# Tuning a minibinder against a bacterial PD(D/E)XK endonuclease domain

The target was a bacterial protein containing a PD(D/E)XK endonuclease domain, and the sequence used may represent just one domain of it. The site covered strands bearing valines, tyrosines and histidines, plus adjoining loops rich in basic residues.

Target sequence: MNRQLKHQVERAAVAAKLRRMGFDVQEVPRNGKYDLLVDGHIRVALRVAFPGRYAHTVTVNGRRYAYDYKSCNFNFHRHGRWDRRYCDVFVCIAKQRRAEDEVFIIPAEAVSGPTFSLHGASKPYRGRYAQFRNRWSIFSSWPRQGQGSSSPVAEVA

Starting binder, a 73-residue helical miniprotein: MTKEEFRRIAKKELKELEKKFGSIPPVPFKLAKKAKNGLTEEEIREVMREVYKSLGYEEEAEEAIKEVLKIIR

Modelled complex:
């Protein structure tokens, strides 16, 4: 299954999940910025990563050490400051061969750098994005886009 | 290098890595290279435990220390 088809499968799965939770979800034609529009205003960028092997060699005191570890790497943006301009939420899916996928629902505002490297470690990930693990409730608590207001003055205050 | 200098460098470098990647790599190679500069193993353990804890990665500290000590020995 090629990468484009795999992404389409995961996008459809996320959309179905959100619809089961009661949200209106539009799957958006490719635009380079986001993949889904939730309740007409929440722009969701899907990121799907598969475990890759990463070899790293370091030389210390004339000795070479080779380390080989797995990680799923997610790319949020190219320049750090563009998260709010392109999407509101990243849904990061770390695919696993023989285990359940790990899913993180990360507000673009909470993204601190260009990548999220989820390493295959013996212990669960406990880093800065751990609070977003399986946090689908972010969509339920997402601020409404003032469009539910019958009076702009009464809602803006 | 003193223990205090190592603490400052380790905190700065690990904080920058964690911010950039959202994680700390299993083996902190840059830190291992610096730890070779005159620190005792006890000083390395003390500083790394403190720094990892301050960043919220306390449970990762012992394995990282183990790998650093392997590299510098």
């Amino acid at each position: 299954m090629n990468r484009q088809l795999k992404h389409q499968v995961e996008r459809a799965a996320v959309a179905a999940k959100l619809r089961r939770m009661g949200f209106d979800v539009q799957e958006v034609p490719r635009n380079g910025k986001y993949d889904l529009l939730v309740d007409g205003h929440i722009r969701v960028a899907l990121r799907v990563a598969f475990p890759g092997r990463y070899a790293h060699t370091v030389t210390v005191n004339g000795r070479r050490y080779a380390y080989d570890y797995k990680s799923c790497n997610f790319n949020f943006h190219r320049h750090g400051r563009w998260d709010r301009r392109y999407c509101d939420v990243f849904v990061c899916i770390a695919k696993q061969r023989r285990a359940e996928d790990e899913v993180f629902i990360i507000p673009a505002e909470a993204v601190s750098g260009p990548t999220f490297s989820l390493h295959g470690a013996s212990k669960p990930y406990r880093g800065r994005y751990a609070q977003f693990r399986n946090r689908w409730s972010i969509f339920s608590s997402w601020p409404r886009q003032g469009q539910g207001s019958s009076s702009p003055v009464a809602e803006v205050a | 290098m003193t223990k205090e200098e190592f603490r400052r460098i380790a905190k700065k470098e690990l904080k920058e890595l964690e911010k950039k990647f959202g994680s700390i790599p299993p083996v902190p190679f840059k830190l291992a290279k610096k730890a070779k500069n005159g620190l005792t193993e006890e000083e390395i353990r003390e500083v790394m435990r403190e720094v990892y804890k301050s960043l919220g990665y306390e449970e990762e500290a012992e394995e990282a220390i183990k790998e650093v000590l392997k590299i510098i020995r």

All structures and binding effects here came from computer prediction, with nothing measured in a lab. Each round altered the best binder so far, called the reference, and was compared with it.

## The binder's C-terminus and the target's strands

Round 1 was p.Ile71Ala. Binder Ile71, in helix 4, lay against target Val60, Tyr65 and Tyr67, and its backbone hydrogen-bonded to Tyr65. As for this change, the binder ended up with far worse predicted binding, so it was dropped. The variant had no reliable docked position. Alanine keeps the backbone but leaves only a methyl group, probably too little to cover that hydrophobic patch.

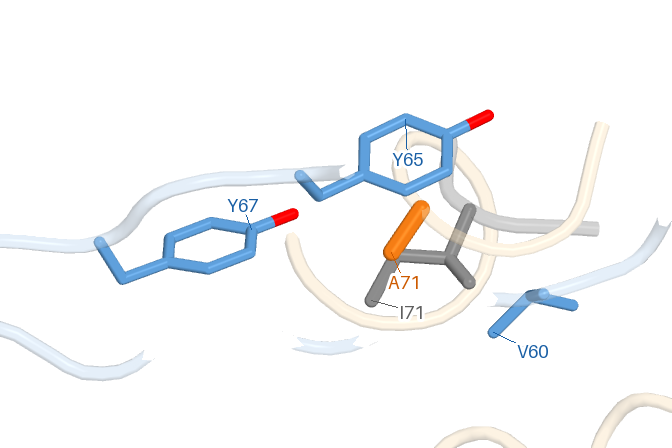
The p.Ile71Ala change beside target Val60, Tyr65 and Tyr67, with the old side chain gray, the new one orange and target residues blue. Dashes in these pictures mark polar contacts in a single prediction; the description keeps to bonds found in a majority of the models.

Round 2 was p.Phe21Tyr, in helix 1, where the binder's phenylalanine made a backbone-to-backbone hydrogen bond with target Ser117. The predicted outcome left the complex essentially unchanged, and the reference stayed. Tyr21 kept that bond, and binder Glu59 gained a backbone hydrogen bond to target Lys123. The added hydroxyl apparently neither helped nor got in the way.

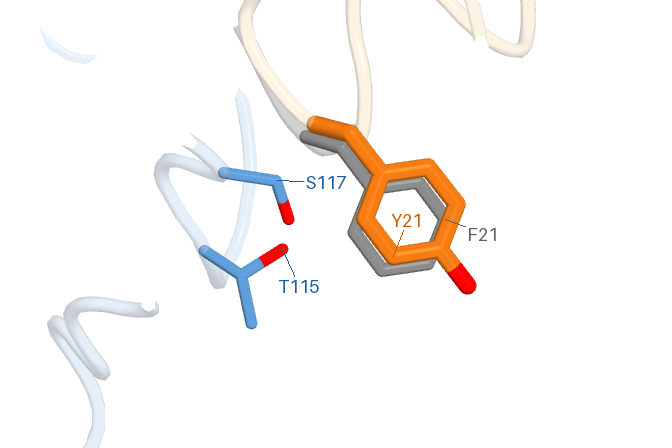
The p.Phe21Tyr change near target Thr115 and Ser117.

Round 3 combined p.Gly22Leu + p.Lys36Ser + p.Glu59Tyr. The binder's loop residue Gly22 made a backbone hydrogen bond to target Tyr125, Lys36 rested on target Asn61, and Glu59 in helix 4 lay against target Lys123 and Arg126. Here was the deal with this variant: it was predicted to bind far worse, and was discarded. No convincing complex formed. Crowding at position 22 or loss of an acid beside basic residues could have contributed, but the effects could not be separated.

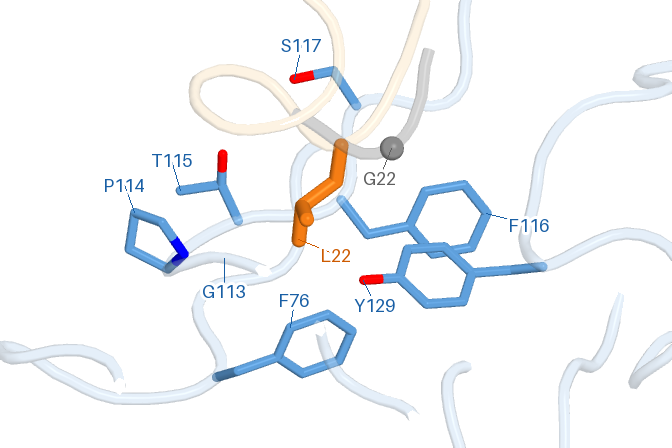
The p.Gly22Leu change among target Phe76, Gly113 through Ser117, and Tyr129.

Round 4 was p.Arg73Lys, at the binder's last residue, which only grazed target Arg63. As for the lysine version, predicted binding ended up about as good as before, and arginine stayed. Lys73 made a backbone hydrogen bond to Arg63. Such a bond needs no particular side chain, and the swap conserved the charge, which may be why it mattered so little.

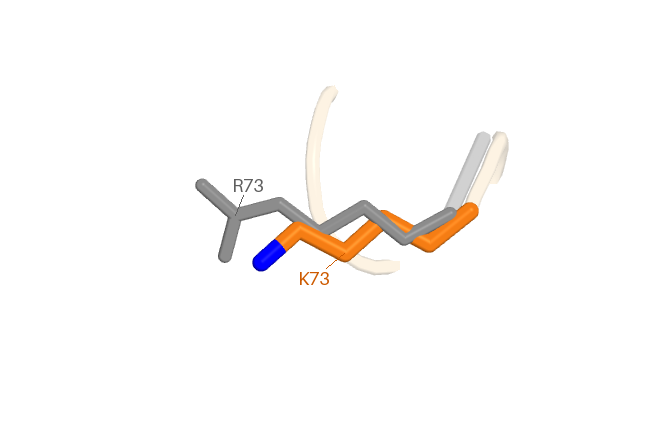
The p.Arg73Lys change, with no target residue close enough to draw.

Round 5 was p.Phe29Val, in helix 2. The binder's ring sat against target His56, Val58 and Tyr67. The outcome was a predicted destabilization of the complex, and phenylalanine was retained. The valine variant could not be placed with confidence. A short side chain branching close to the backbone probably lacked the reach to fill the ring's place.

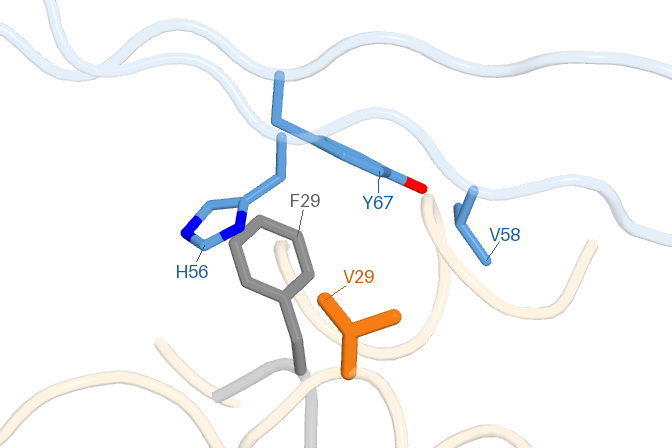
The p.Phe29Val change facing target His56, Val58 and Tyr67.

## The end of helix 1 and the tyrosine patch

Round 6 combined p.Phe21Arg + p.Phe29Met + p.Ser54Glu. Binder Phe21 had its backbone bond to target Ser117, Phe29 lay on target His56, Val58 and Tyr67, and Ser54 in helix 3 had no lasting target contact. Here the deal was better predicted binding, and all three changes entered the reference.

Arg21 preserved the Ser117 bond, Met29 settled against target Val58, Tyr65 and Tyr67, and Glu54 stayed clear of the target. Binder Glu59 also picked up a backbone hydrogen bond to target Lys123. Methionine's long, flexible chain may have suited the patch, but no single change could be given the credit.

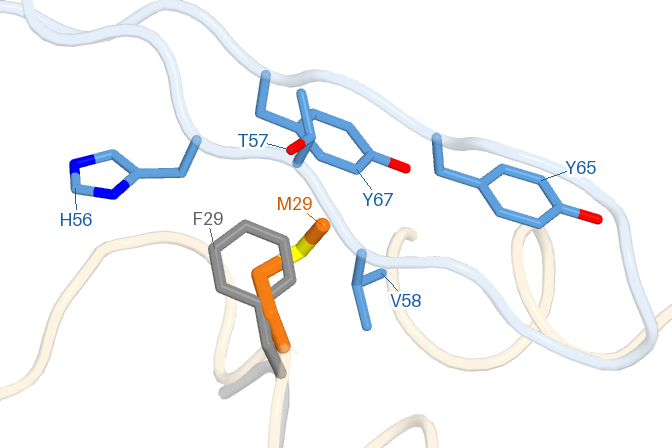
The p.Phe29Met change beside target His56, Thr57, Val58, Tyr65 and Tyr67.

Round 7 applied p.Ile71Ala to this new reference, where the isoleucine still touched target Val60, Tyr65 and Tyr67 and made its backbone bond to Tyr65. As for alanine in this setting, the binder ended up far worse in predicted binding, and Ile71 stayed. Again no dependable complex emerged, suggesting that Met29 on the same patch could not make up for the missing bulk.

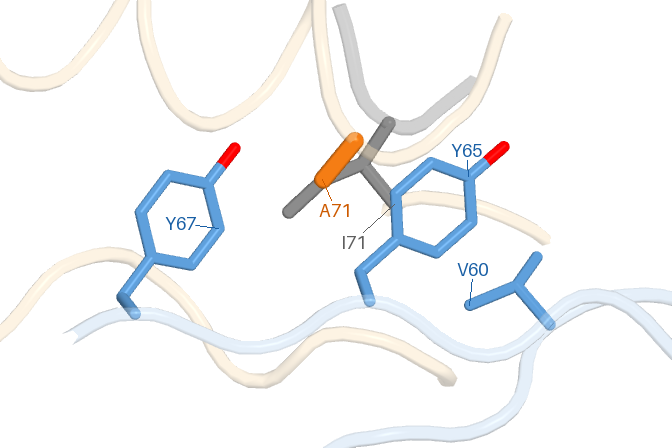
The p.Ile71Ala change against target Val60, Tyr65 and Tyr67.

Round 8 was p.Glu18Gln, in helix 1. The binder's glutamate lay along target Arg128 and formed a salt bridge with it. The computed outcome was a severely destabilized complex, so the change was rejected. The variant found no trustworthy binding position. Glutamine has nearly glutamate's shape but no charge, which pointed to the ion pair as the important feature.

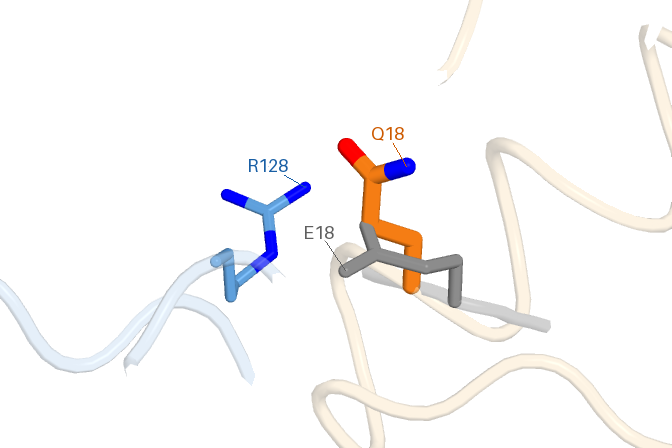
The p.Glu18Gln change next to target Arg128.

Round 9 was p.Val27Thr, in the binder loop after helix 1, where valine touched target Tyr67. The deal with this variant was that it was expected to bind about the same, and valine remained. Thr27 still leaned on Tyr67. The two side chains have similar branched shapes, so shape may have counted for more than hydrophobicity here.

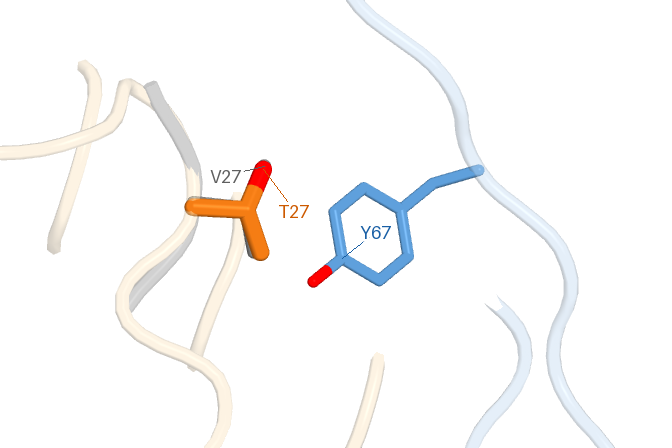
The p.Val27Thr change next to target Tyr67.

Round 10 was p.Gly22Asn, replacing the binder glycine whose backbone hydrogen-bonded to target Tyr125. As for asparagine, it left the binder with far worse predicted binding and was not kept. No reliable arrangement with the target appeared. Asparagine can often adopt glycine-like backbone angles, so lack of room for a side chain seemed a likely cause, consistent with the leucine in round 3.

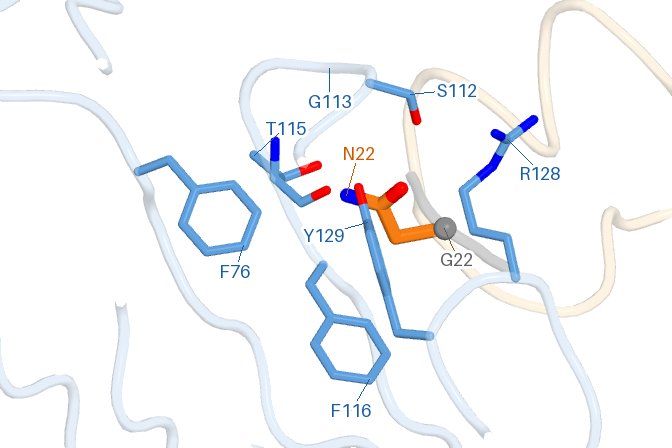
The p.Gly22Asn change among target Phe76, Ser112, Gly113, Thr115, Phe116, Arg128 and Tyr129.

## The target's basic loop and its surroundings

Round 11 was p.Glu60Lys, in helix 4, where the binder's glutamate merely brushed target Pro124 and Arg126. The predicted outcome was a strongly destabilized complex, and Glu60 was retained. The variant had no well-defined docking position. So slight a contact hardly explained this, but charge acts at a distance, and lysine may have been repelled by the target's basic loop.

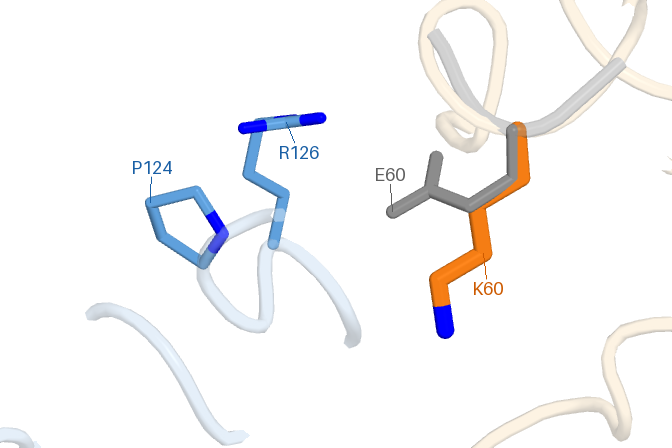
The p.Glu60Lys change near target Pro124 and Arg126.

Round 12 was p.Arg21Leu, at the binder residue bonded backbone-to-backbone with target Ser117. Here was the deal with leucine: it was predicted to bind far worse, so arginine stayed. No credible complex was obtained. The backbone contact did not explain why, since leucine could also make it. Phenylalanine, tyrosine and arginine all end in large flat groups, so the position may have preferred that shape.

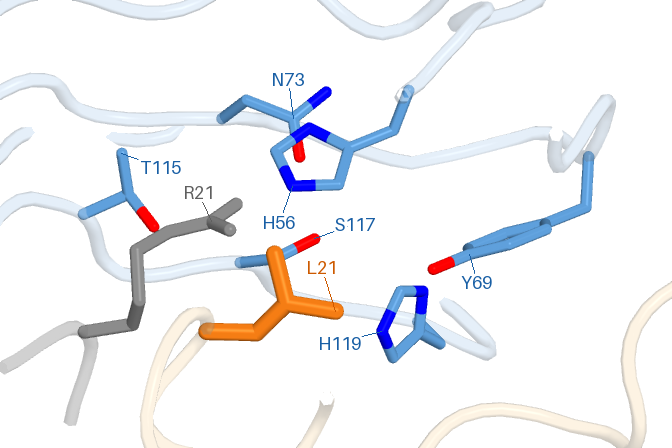
The p.Arg21Leu change near target His56, Tyr69, Asn73, Thr115, Ser117 and His119.

Round 13 combined p.Arg21Met + p.Pro26Ser + p.Lys36His. Binder Arg21 held the backbone bond to target Ser117, the loop residue Pro26 rested on target Tyr69 and His119, and Lys36 now touched target Val60. As for this trio, the binder ended up far worse in modelled binding, and none of the changes was kept. Its placement on the target was uncertain. Losing the flat group at 21 or the proline ring at 26 could each have hurt, and the histidine's part was unknown.

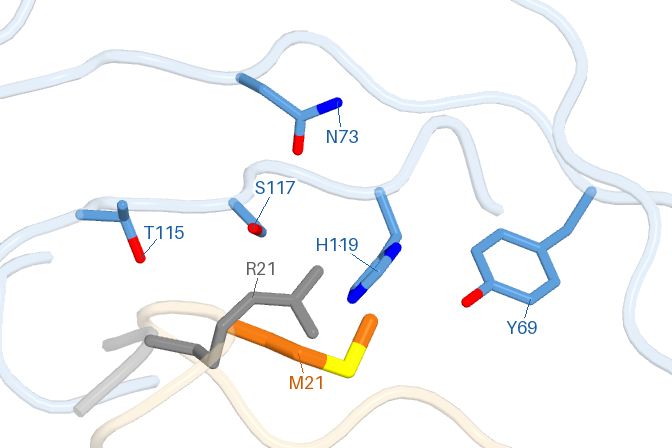
The p.Arg21Met change near target Tyr69, Asn73, Thr115, Ser117 and His119.

Round 14 was p.Leu39Ile, at a binder loop position with no persistent target contact. The predicted outcome was a more stable complex, and this variant became the reference. Ile39 did not engage the target either, but binder Lys70 now lay against target Tyr65. Altered packing within the binder might have adjusted helix 4, though the contacts did not establish a cause.

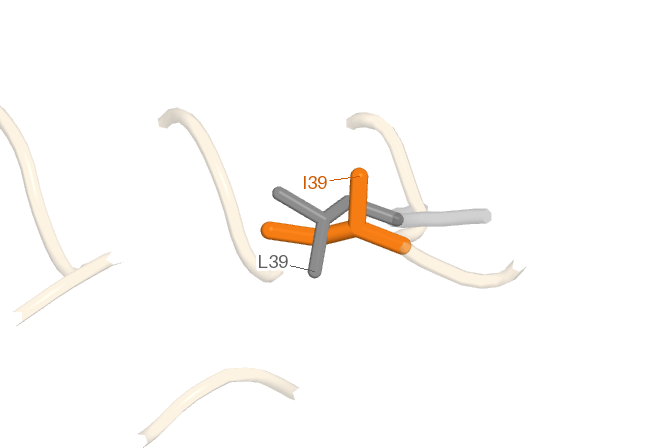
The p.Leu39Ile change, with no target residue near enough to show.

Round 15 was p.Glu18Arg. Besides its packing and salt bridge with target Arg128, the binder's glutamate hydrogen-bonded to that residue's backbone in this reference. The deal here was far worse predicted binding, and glutamate stayed. The variant lacked a believable bound position. It presumably traded attraction for repulsion, although the neutral glutamine of round 8 suggested that losing the negative charge was damaging enough.

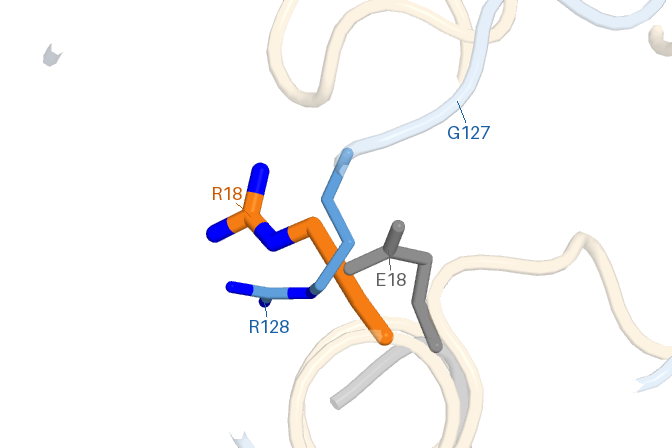
The p.Glu18Arg change beside target Gly127 and Arg128.

## The binder's proline loop and helix 4

Round 16 combined p.Pro26Asn + p.Gly56Tyr + p.Tyr57Asn. Binder Pro26 sat against target Tyr67, Tyr69 and His119, the loop residue Gly56 just reached target Arg126, and Tyr57 in helix 4 covered target Gly127. As for this set, predicted binding ended up far worse, and the reference was unchanged. No complex was modelled with confidence. Removing the proline and tyrosine rings may have cost packing, and bulk at 56 may have strained the loop, but the blame could not be divided.

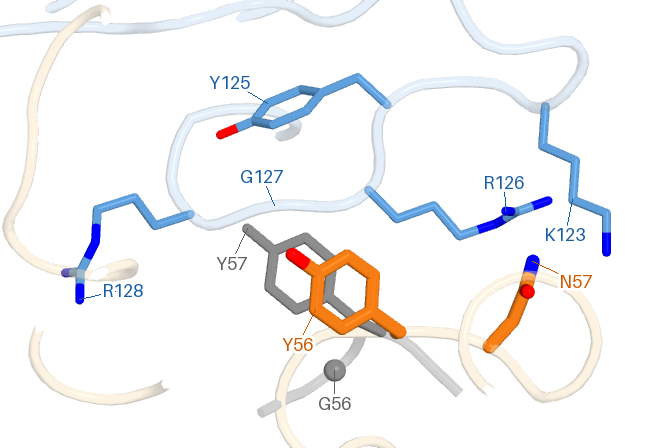
The p.Gly56Tyr + p.Tyr57Asn changes along target Lys123, Tyr125, Arg126, Gly127 and Arg128.

Round 17 was p.Glu59Asp. The binder's glutamate lay against target Lys123 and Arg126, by now with a salt bridge to Arg126. The outcome was a predicted stabilization of the complex, and the change joined the reference. Asp59 kept the packing and salt bridge with Arg126 but no longer rested on Lys123. The shorter acid may have held the ion pair with less flexibility to give up, despite touching less of the target.

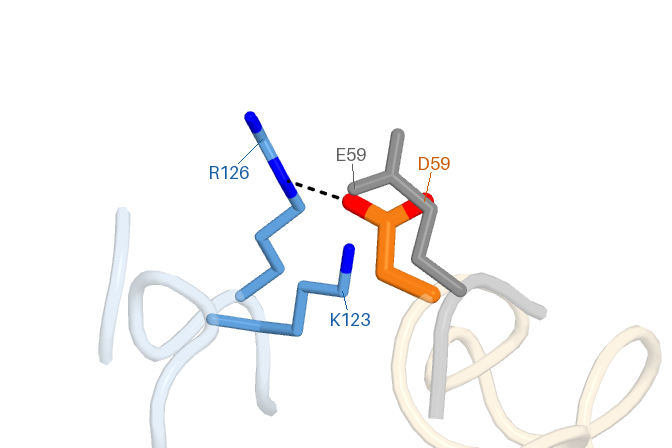
The p.Glu59Asp change near target Lys123 and Arg126.

Round 18 was p.Pro26Asp, replacing the binder proline nestled against target Tyr67, Tyr69 and His119. Here was the deal with this one: it was computed to bind far worse, and proline stayed. The variant did not dock convincingly. Proline both stiffens a loop and packs well on aromatic rings, and aspartate probably gave up both advantages. The same could have applied to the serine and asparagine in earlier combinations.

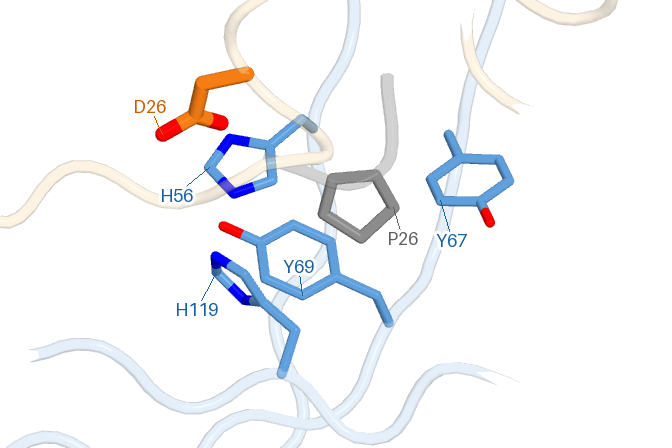
The p.Pro26Asp change among target His56, Tyr67, Tyr69 and His119.

Round 19 combined p.Glu18Gln + p.Met29Ile + p.Lys70Arg. Binder Glu18 had its packing and salt bridge with target Arg128, Met29 spanned target His56, Val58, Tyr65 and Tyr67, and Lys70 touched target Tyr65. As for this combination, the binder ended up with far worse predicted binding, and it was set aside. No secure bound position emerged. The glutamine alone had been very costly in round 8, so little could be concluded about the other two changes.

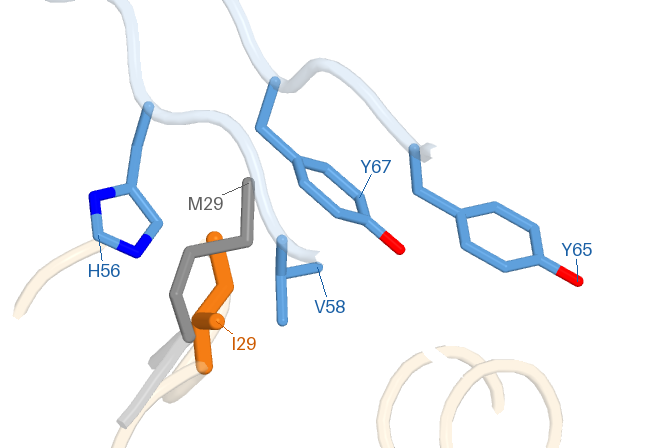
The p.Met29Ile change facing target His56, Val58, Tyr65 and Tyr67.

## The interface as a whole

The best design was the reference from round 17, carrying p.Phe21Arg + p.Phe29Met + p.Leu39Ile + p.Ser54Glu + p.Glu59Asp. Its interface was modelled with confidence, and it was predicted to bind far better than the starting design.

Final binder: MTKEEFRRIAKKELKELEKKRGSIPPVPMKLAKKAKNGITEEEIREVMREVYKELGYEDEAEEAIKEVLKIIR

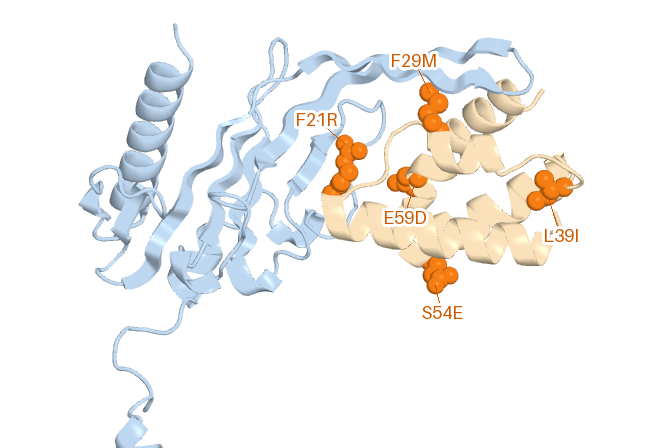
The whole final complex, with the target pale blue, the binder pale orange and the side chains that differ from the start shown as orange spheres.

On the target's strands, the predictions favored substantial hydrophobic side chains over Val58, Val60, Tyr65 and Tyr67: isoleucine at binder position 71 and a far-reaching residue such as methionine or phenylalanine at 29. They also favored binder Pro26 against target Tyr67, Tyr69 and His119, while position 27 accepted valine or threonine.

Along target Ser112 to His119 and Tyr125, binder residues 19 to 23 supplied hydrogen bonds, mostly involving backbone atoms. The models preferred glycine at 22 and arginine or an aromatic ring at 21. Facing the basic loop they favored acids, with binder Glu18 paired to target Arg128, Asp59 paired to target Arg126, and Glu60 close by. Away from the interface, they preferred isoleucine to leucine at 39.

The things to avoid, going by these predictions, were shrinking binder residues 29 or 71, adding a side chain at 22, putting leucine at 21, replacing Pro26 with a polar residue, neutralizing Glu18, and placing positive charge at 18 or 60, opposite the target's arginines.